Scientist: How does a binder grip a surface where exposed strands mix greasy side chains with arginines and lysines? That is the problem at this site on the putative Se/S carrier protein-like domain-containing protein from Ligilactobacillus salivarius.

The target sequence is: MKKQPFTMIVFNSTHAAIEASEILKNNKQVNRIVNTPGKIENGCGLSIYVNDTNIDKITEPIQSFFDDKKVKAIYSGEKEGLSRSYTLVKEI

The starting binder, a nanobody numbered sequentially along its chain, is: QVQLQESGGGLVQAGGSLRLSCAASGTRLGFYDIGWYRQAPGKQREWVAGIDTEGDTYYADFVKGRFTISRDNAKNTVFLQMNSLKPEDTAVYYCNRVEDDLLTPSGPWGKGTQVTVSS

This is the structural model for those sequences.
Amino acid sequence: MKKQPFTMIVFNSTHAAIEASEILKNNKQVNRIVNTPGKIENGCGLSIYVNDTNIDKITEPIQSFFDDKKVKAIYSGEKEGLSRSYTLVKEI
Amino acid sequence: QVQLQESGGGLVQAGGSLRLSCAASGTRLGFYDIGWYRQAPGKQREWVAGIDTEGDTYYADFVKGRFTISRDNAKNTVFLQMNSLKPEDTAVYYCNRVEDDLLTPSGPWGKGTQVTVSS
Repeated sequence: MKKQPFTMIVFNSTHAAIEASEILKNNKQVNRIVNTPGKIENGCGLSIYVNDTNIDKITEPIQSFFDDKKVKAIYSGEKEGLSRSYTLVKEI
Repeated sequence: QVQLQESGGGLVQAGGSLRLSCAASGTRLGFYDIGWYRQAPGKQREWVAGIDTEGDTYYADFVKGRFTISRDNAKNTVFLQMNSLKPEDTAVYYCNRVEDDLLTPSGPWGKGTQVTVSS
């Protein structure tokens, strides 16, 4: 059974998630916007999903979003078939 | 305020094809995993197919390669192409957004679209 690791960045607003996603794309980081699963966060509702585990590399282009408290949390996770698991890495 | 509308059902002879559509308002389907489900009279609603946010697709064993799920995020719509239909495929078909498990939809449910396959 194939496990696929990922990083999820949770944002405080939908606008922040959309803006950050575009910055990451302009820096050649493949990402997509997804709904934030209710089981890991209550609130804002959008996150960025990245099929990469190098968190420092992923977040470098959007460091200002952390400084400005536009990011709420970072999760690492694994997708296996029909399910995903999440582990909190950092809360901002 | 979230509304899901299924369409494309009808009466078809065994071996025929139908294409179902799931259109949404009040939500962006592309941000979610999406599932198709069906419910025959007197039976529990069962999962048929799913598509995740990466575009990977998943199918119940009884589909046996006969159904194809797809999505068009620009139109905020998900589709189920059903080929080689059998009388046992007769059911009301629903789509739904998935939060945690493709087998467990979040609701709310639409009205569904009736598929009737005659032998």

Colleague: The structures and outcomes here are all computed, not measured. Each step is compared with the parent sequence, meaning the best design so far.

Scientist: Step one is Tyr58Glu in the binder's CDR2. The tyrosine hydrogen-bonds to target Lys79 and the Gly81 backbone, and lies against Gly81 and Leu82. Does the replacement help or hurt?

Colleague: It hurts predicted binding. Glutamate keeps only the Leu82 contact. Despite the nearby lysine, a negative charge apparently cannot stand in for the ring and its hydroxyl.

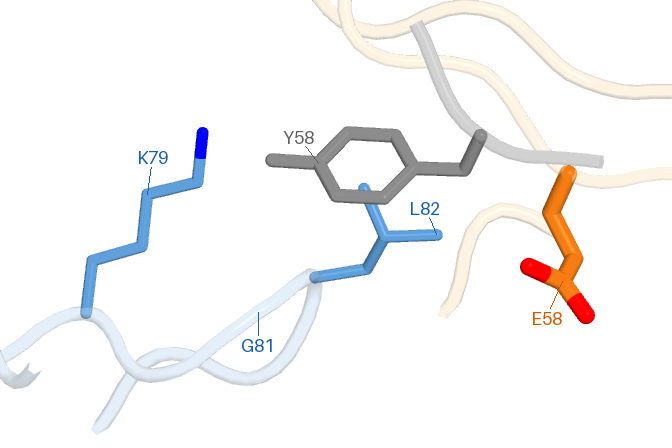
Tyr58Glu beside Lys79, Gly81 and Leu82, with the old side chain gray, the new one orange and target residues blue. In every panel, a dashed line is a polar contact in that particular model; the description keeps to bonds found in a majority of the models.

Scientist: Next, Tyr58Leu comes with Phe31Val in CDR1. Phe31 rests on target Ile33, Val34, Asn35 and Leu46, pairing backbones with Asn35. Should these be avoided?

Colleague: Yes, predicted binding drops sharply. Valine keeps the backbone bond but loses packing against Asn35, while leucine retains only Leu82. Both smaller side chains may contribute.

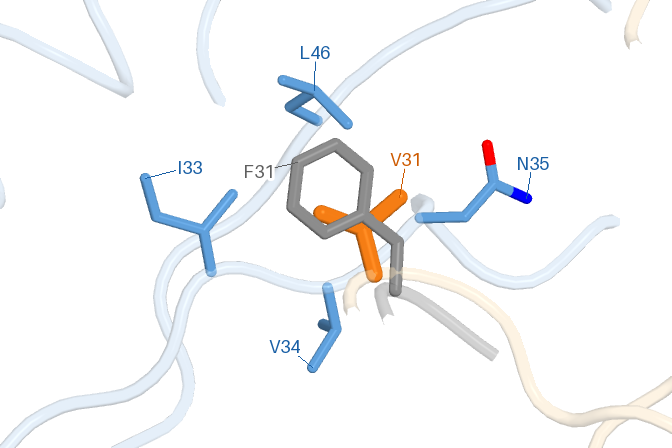
Phe31Val with target Ile33, Val34, Asn35 and Leu46.

Scientist: Take Phe31Tyr with Thr53Ile. In CDR2, Thr53 touches target Val34 and hydrogen-bonds to Arg32 through both backbone and side chain. Is the binder likely to be stickier?

Colleague: No, likely unchanged, so the parent stays. Tyrosine preserves the phenylalanine's contacts. Isoleucine reaches target Tyr49 and Arg84 but loses the side-chain hydrogen bond, and binder Glu54 trades its Arg32 salt bridge for a bond to Tyr49. Gains and losses may cancel.

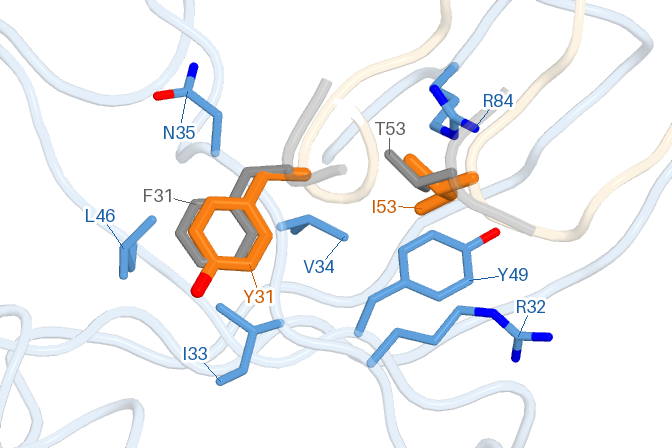
Phe31Tyr and Thr53Ile with target residues including Arg32, Ile33, Val34 and Tyr49.

Scientist: Now Phe31Tyr joins Gly30Asp and Leu102Gly. Gly30 grazes target Ile33, and Leu102 in CDR3 leans on target Leu82. Is affinity expected to increase?

Colleague: Yes, an increase is expected, and all three enter the parent sequence. Asp30 still only grazes Ile33, Tyr31 keeps most of the ring's contacts, and Gly102 hardly meets Leu82. Binder Asp100, however, gains a backbone bond and salt bridge with target Arg84, plus contact with Tyr86. Glycine may let CDR3 settle, but no single replacement can be credited.

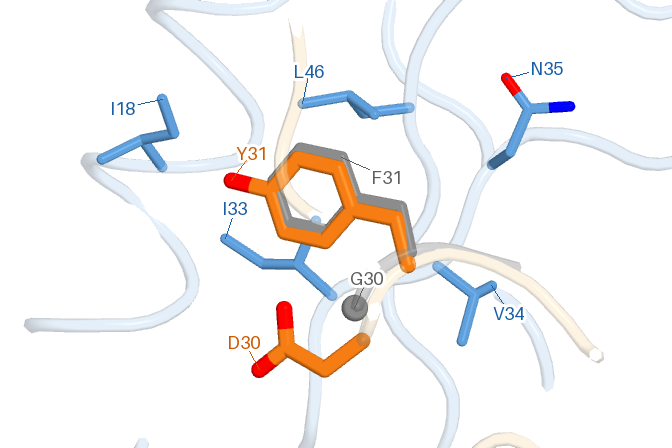
Phe31Tyr and Gly30Asp near target Ile33, Val34, Asn35 and Leu46.

Scientist: Consider Tyr32Glu with Glu54Tyr. Binder Tyr32 sits against target Asn35, while Glu54 forms a salt bridge with Arg32 and a hydrogen bond with Asn51. Does this variant outperform the parent?

Colleague: No, it is predicted to underperform badly. Glu32 adds a hydrogen bond to Asn35, but Tyr54 lies against Arg32, Tyr49 and Asn51 without either polar link. Binder Thr53 also loosens from Arg32, so disruption around that arginine is a plausible cause.

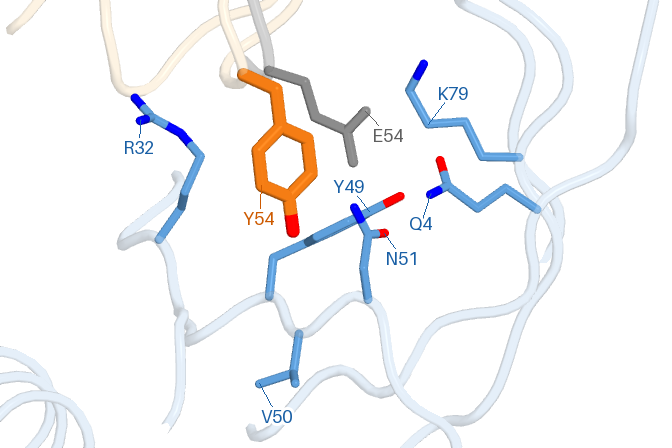
Glu54Tyr among target Arg32, Tyr49 and Asn51.

Scientist: Do Asp100Arg and Gly102Phe help or hurt? Asp100 engages target Lys39, Arg84 and Tyr86, while Gly102 just brushes Leu82.

Colleague: They hurt, by prediction. Phe102 settles on Leu82, but Arg100 keeps only Lys39, and binder Tyr58 loses its Lys79 bond. A positive charge probably suits this basic patch poorly.

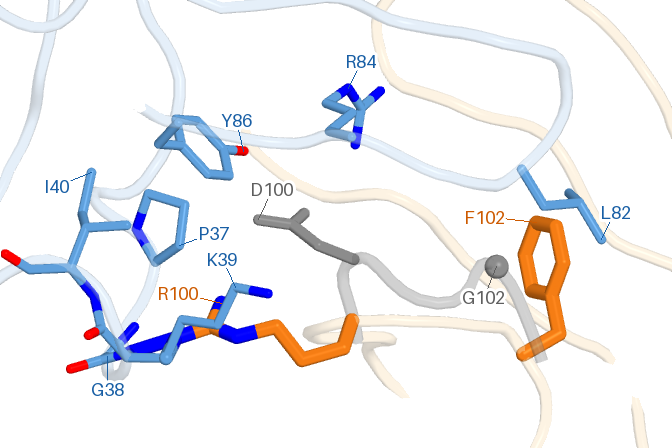
Asp100Arg and Gly102Phe near target Lys39, Leu82, Arg84 and Tyr86.

Scientist: Should Asp30Phe, Glu54Trp and Tyr58His together be avoided? The old residues skim target Ile33, bond with Arg32 and Asn51, and span Lys79 to Leu82, respectively.

Colleague: Yes, modelled binding falls steeply. Phe30 gains nothing, Trp54 shifts to Tyr49, Lys79 and Arg84, and His58 keeps only Leu82. Binder Asp100 also switches its salt bridge from Arg84 to Lys39. The new rings seem unable to make up for the lost polar links.

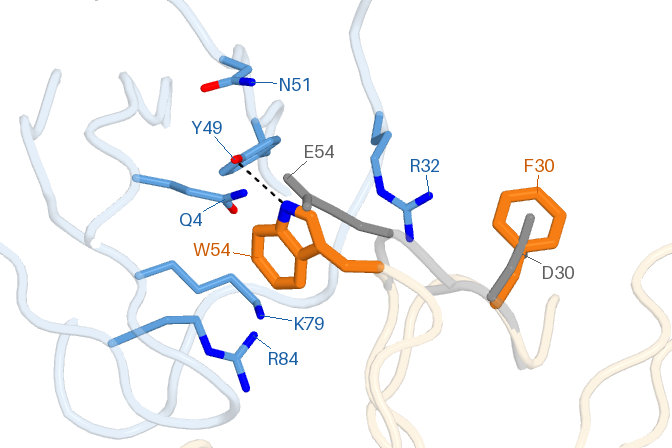
Glu54Trp and Asp30Phe, with target residues including Arg32, Tyr49, Lys79 and Arg84.

Scientist: In CDR3, Glu99 has no lasting target contact and Gly102 has only its faint one with Leu82. Are Glu99Leu and Gly102Asp likely to make the binder stickier?

Colleague: No, likely unchanged. Neither new residue holds the target. Binder Asp101 gains a salt bridge to Lys39 and Leu103 meets Leu82, perhaps offsetting Asp100's lost Arg84 backbone bond and Tyr86 packing.

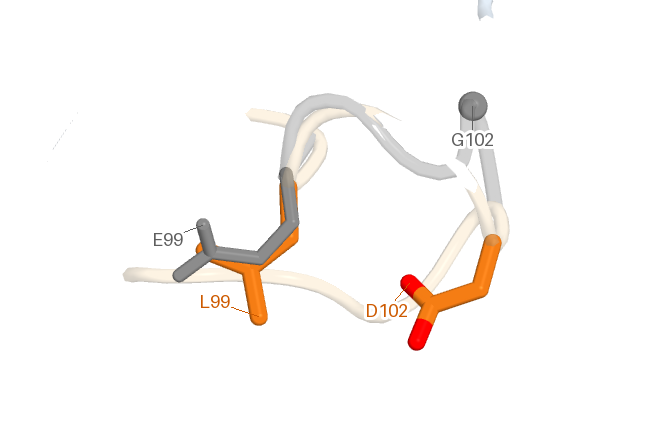
Gly102Asp and Glu99Leu, with the old binder overlaid on the new pose and no target residue close enough to draw.

Scientist: Tyr32Ser and Tyr58Thr remove the rings lying against target Asn35 and against Gly81 and Leu82. Is affinity expected to increase?

Colleague: No, a decrease is expected. Ser32 swaps packing for a hydrogen bond to Asn35. Thr58 touches only Leu82, presumably being too short to reach tyrosine's hydrogen-bond partners.

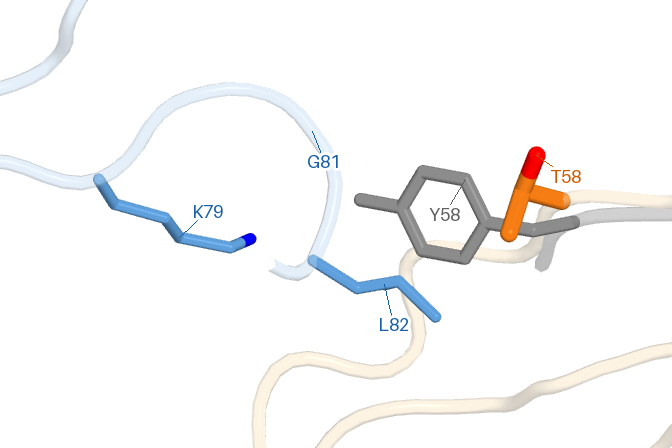
Tyr58Thr beside target Lys79, Gly81 and Leu82.

Scientist: Tyr31 covers target Ile33, Val34 and Leu46, and Asp100 bonds to Arg84 and Tyr86. Does a variant with Tyr31Trp and Asp100Phe outperform the parent?

Colleague: No, it underperforms in the predictions. Trp31 loses Val34. Phe100 spreads over Val34, Pro37, Tyr49, Arg84 and Tyr86, but gives up the salt bridge and the Tyr86 hydrogen bond. Broader packing apparently fails to repay these losses.

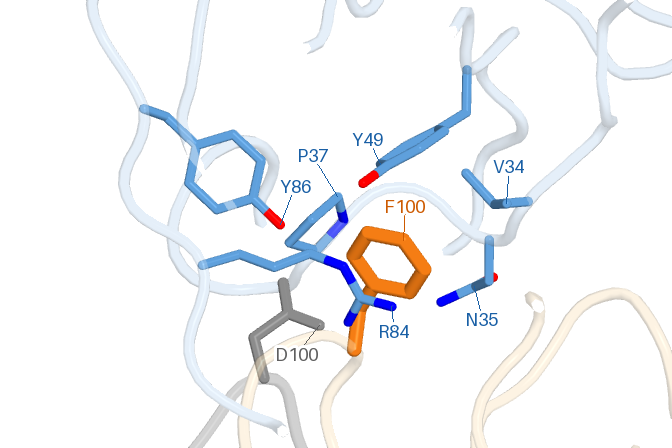
Asp100Phe near target Val34, Pro37, Tyr49, Arg84 and Tyr86, with the old binder overlaid on the new pose.

Scientist: Does Thr53Lys alone help or hurt? The threonine bonds to target Arg32 and rests against it and Val34.

Colleague: It hurts predicted binding greatly. Lysine keeps the backbone bond and Val34 contact but brings positive charge close to target Arg84. Binder Glu54 abandons Arg32 and Asn51 for Tyr49 and Arg84. Repulsion likely unsettles the loop.

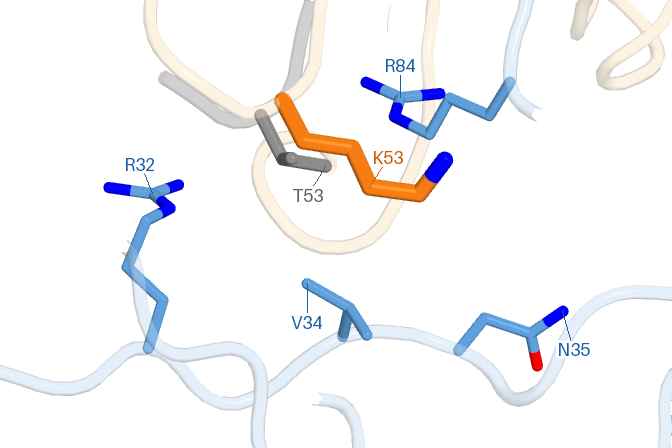
Thr53Lys among target Arg32, Val34, Asn35 and Arg84.

Scientist: Asp56Gly and Asp100Phe remove acids paired with target Lys79 and Arg84. Should they be avoided?

Colleague: Yes, computed binding drops. Gly56 makes no stable contact, and Phe100 touches only Pro37 here. Binder Thr53 and Glu54 also weaken their hold on Arg32. Lost charge pairing probably matters, though the two effects cannot be separated.

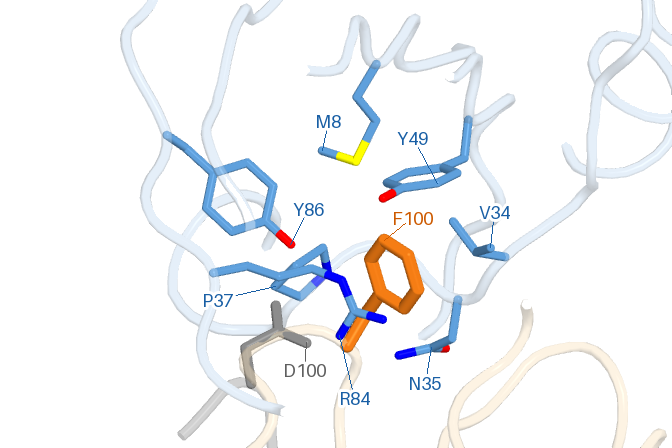
Asp100Phe with target residues including Pro37, Arg84 and Tyr86, the old binder overlaid on the new pose.

Scientist: Is Tyr32Phe, at the ring resting on target Asn35, likely to make the binder stickier?

Colleague: No, likely unchanged. Phenylalanine makes the same contact, suggesting that the hydroxyl adds little in this parent.

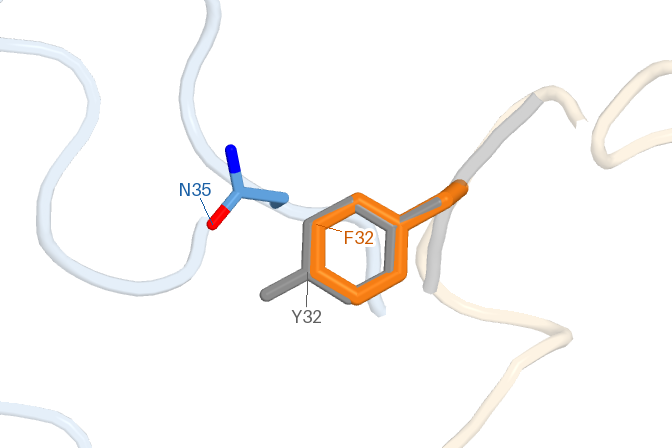
Tyr32Phe next to target Asn35.

Scientist: Is Tyr31Ala expected to increase affinity? That ring lies on target Ile33, Val34 and Leu46, with its backbone bonded to Asn35.

Colleague: No, a large decrease is expected. Alanine keeps the backbone bond and Val34 but loses Ile33 and Leu46. As the only replacement, it argues that covering this hydrophobic patch matters greatly.

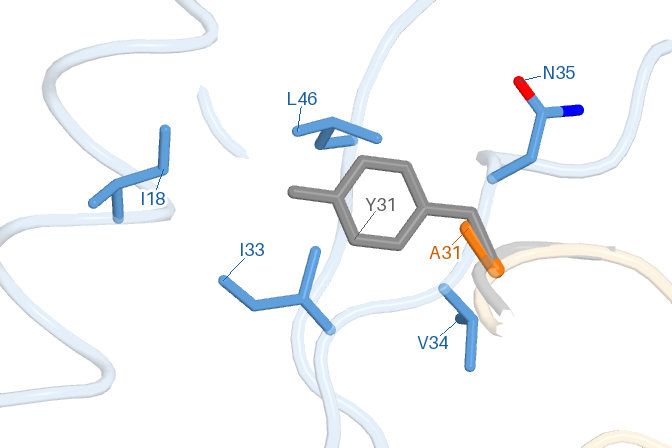
Tyr31Ala facing target Ile33, Val34, Asn35 and Leu46.

Scientist: Binder Asp101 has a backbone hydrogen bond with target Ser83. Does Asp101Ser outperform the parent?

Colleague: No, they are predicted to perform alike. Serine loses that bond and only skims Leu82, while binder Tyr32 gains a bond to Asn35. The aspartate seems dispensable.

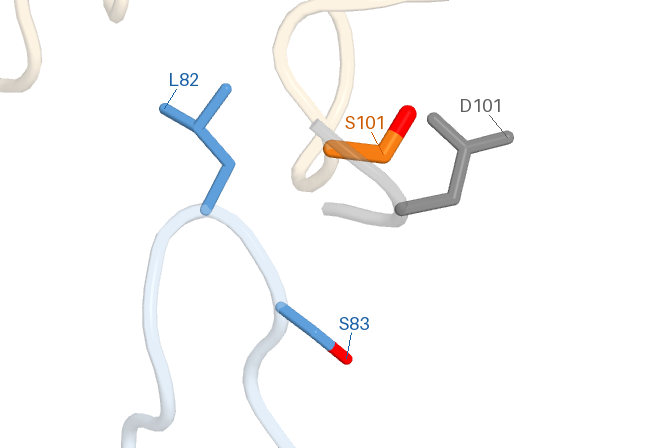
Asp101Ser near target Leu82 and Ser83.

Scientist: Pro105 in CDR3 makes no persistent target contact. Does Pro105Gly help or hurt?

Colleague: It helps predicted binding and joins the parent sequence. Glycine makes no persistent contact either, but the binder's framework Trp47 now meets target Leu82. A more flexible loop might allow better seating, though the contacts do not establish why.

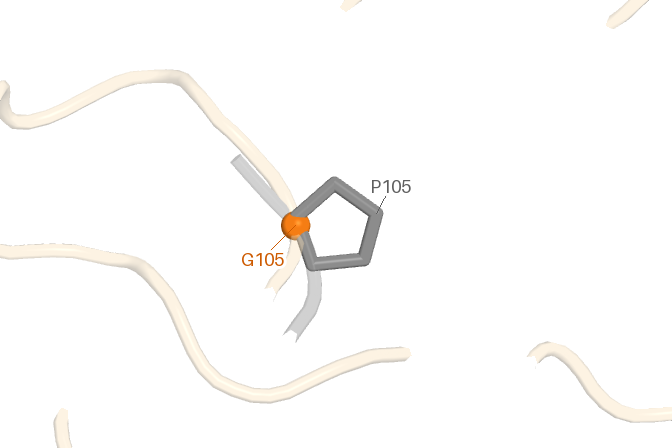
Pro105Gly, with no target residue close enough to draw.

Scientist: Should Tyr32Asp with Thr53Phe be avoided? Binder Tyr32 rests on target Asn35, while Thr53 bonds to Arg32 and touches Val34.

Colleague: No, the pair boosts predicted binding and is kept. Asp32 both touches and hydrogen-bonds to Asn35, and binder Thr27 gains a bond there too. Phe53 makes a backbone bond to Arg32 and lies against Arg32, Val34, Tyr49 and Arg84. These gains seem to outweigh Glu54's lost salt bridge and binder Arg71's approach to the like-charged Arg32, but neither replacement is isolated.

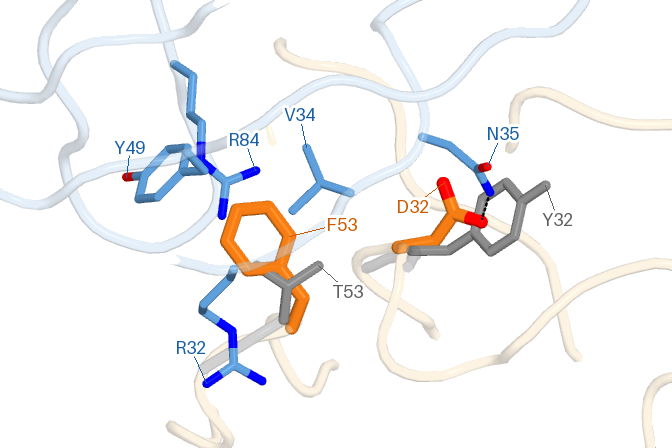
Thr53Phe and Tyr32Asp with target Arg32, Val34, Asn35, Tyr49 and Arg84.

Scientist: Which design comes out best overall?

Colleague: This last one, carrying Gly30Asp, Phe31Tyr, Tyr32Asp, Thr53Phe, Leu102Gly and Pro105Gly. Its modelled interface is confident, and it is predicted to bind far better than the start.

Its sequence is: QVQLQESGGGLVQAGGSLRLSCAASGTRLDYDDIGWYRQAPGKQREWVAGIDFEGDTYYADFVKGRFTISRDNAKNTVFLQMNSLKPEDTAVYYCNRVEDDGLTGSGPWGKGTQVTVSS

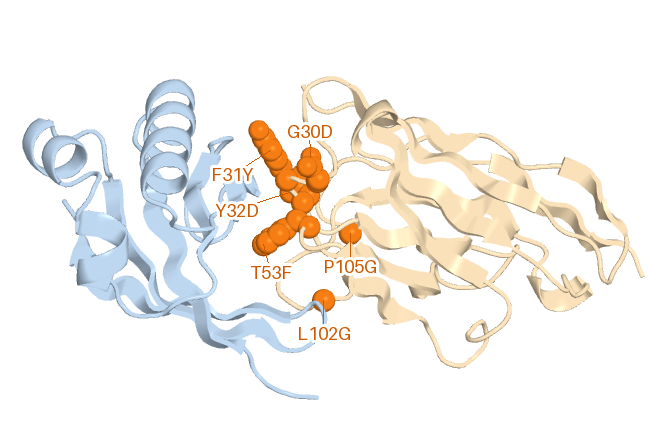
The final complex, with the target pale blue, the binder pale orange and side chains that differ from the start as orange spheres.

Scientist: So what does this target want from a binder?

Colleague: The predictions favor phenylalanine or tyrosine at binder position 31, covering target Ile33, Val34 and Leu46 while the backbone pairs with Asn35. They favor Tyr58, whose ring and hydroxyl link Lys79, Gly81 and Leu82. Phe53 against Val34, Tyr49 and the arginines does well together with Asp32 bonded to Asn35.

Acidic residues suit the basic surroundings: binder Asp33 pairs with target Arg84 and Asp52 with Lys79, though neither is varied, while Glu54 bonds to Asn51 and Asp100 to Arg84 and Tyr86. Glycine is favored at 105, and at 102 in combination.

The predictions discourage shrinking position 31, replacing Tyr58 or putting lysine at 53. Variants with arginine or phenylalanine at 100, or large rings at 54, also fare worse, although always alongside other replacements.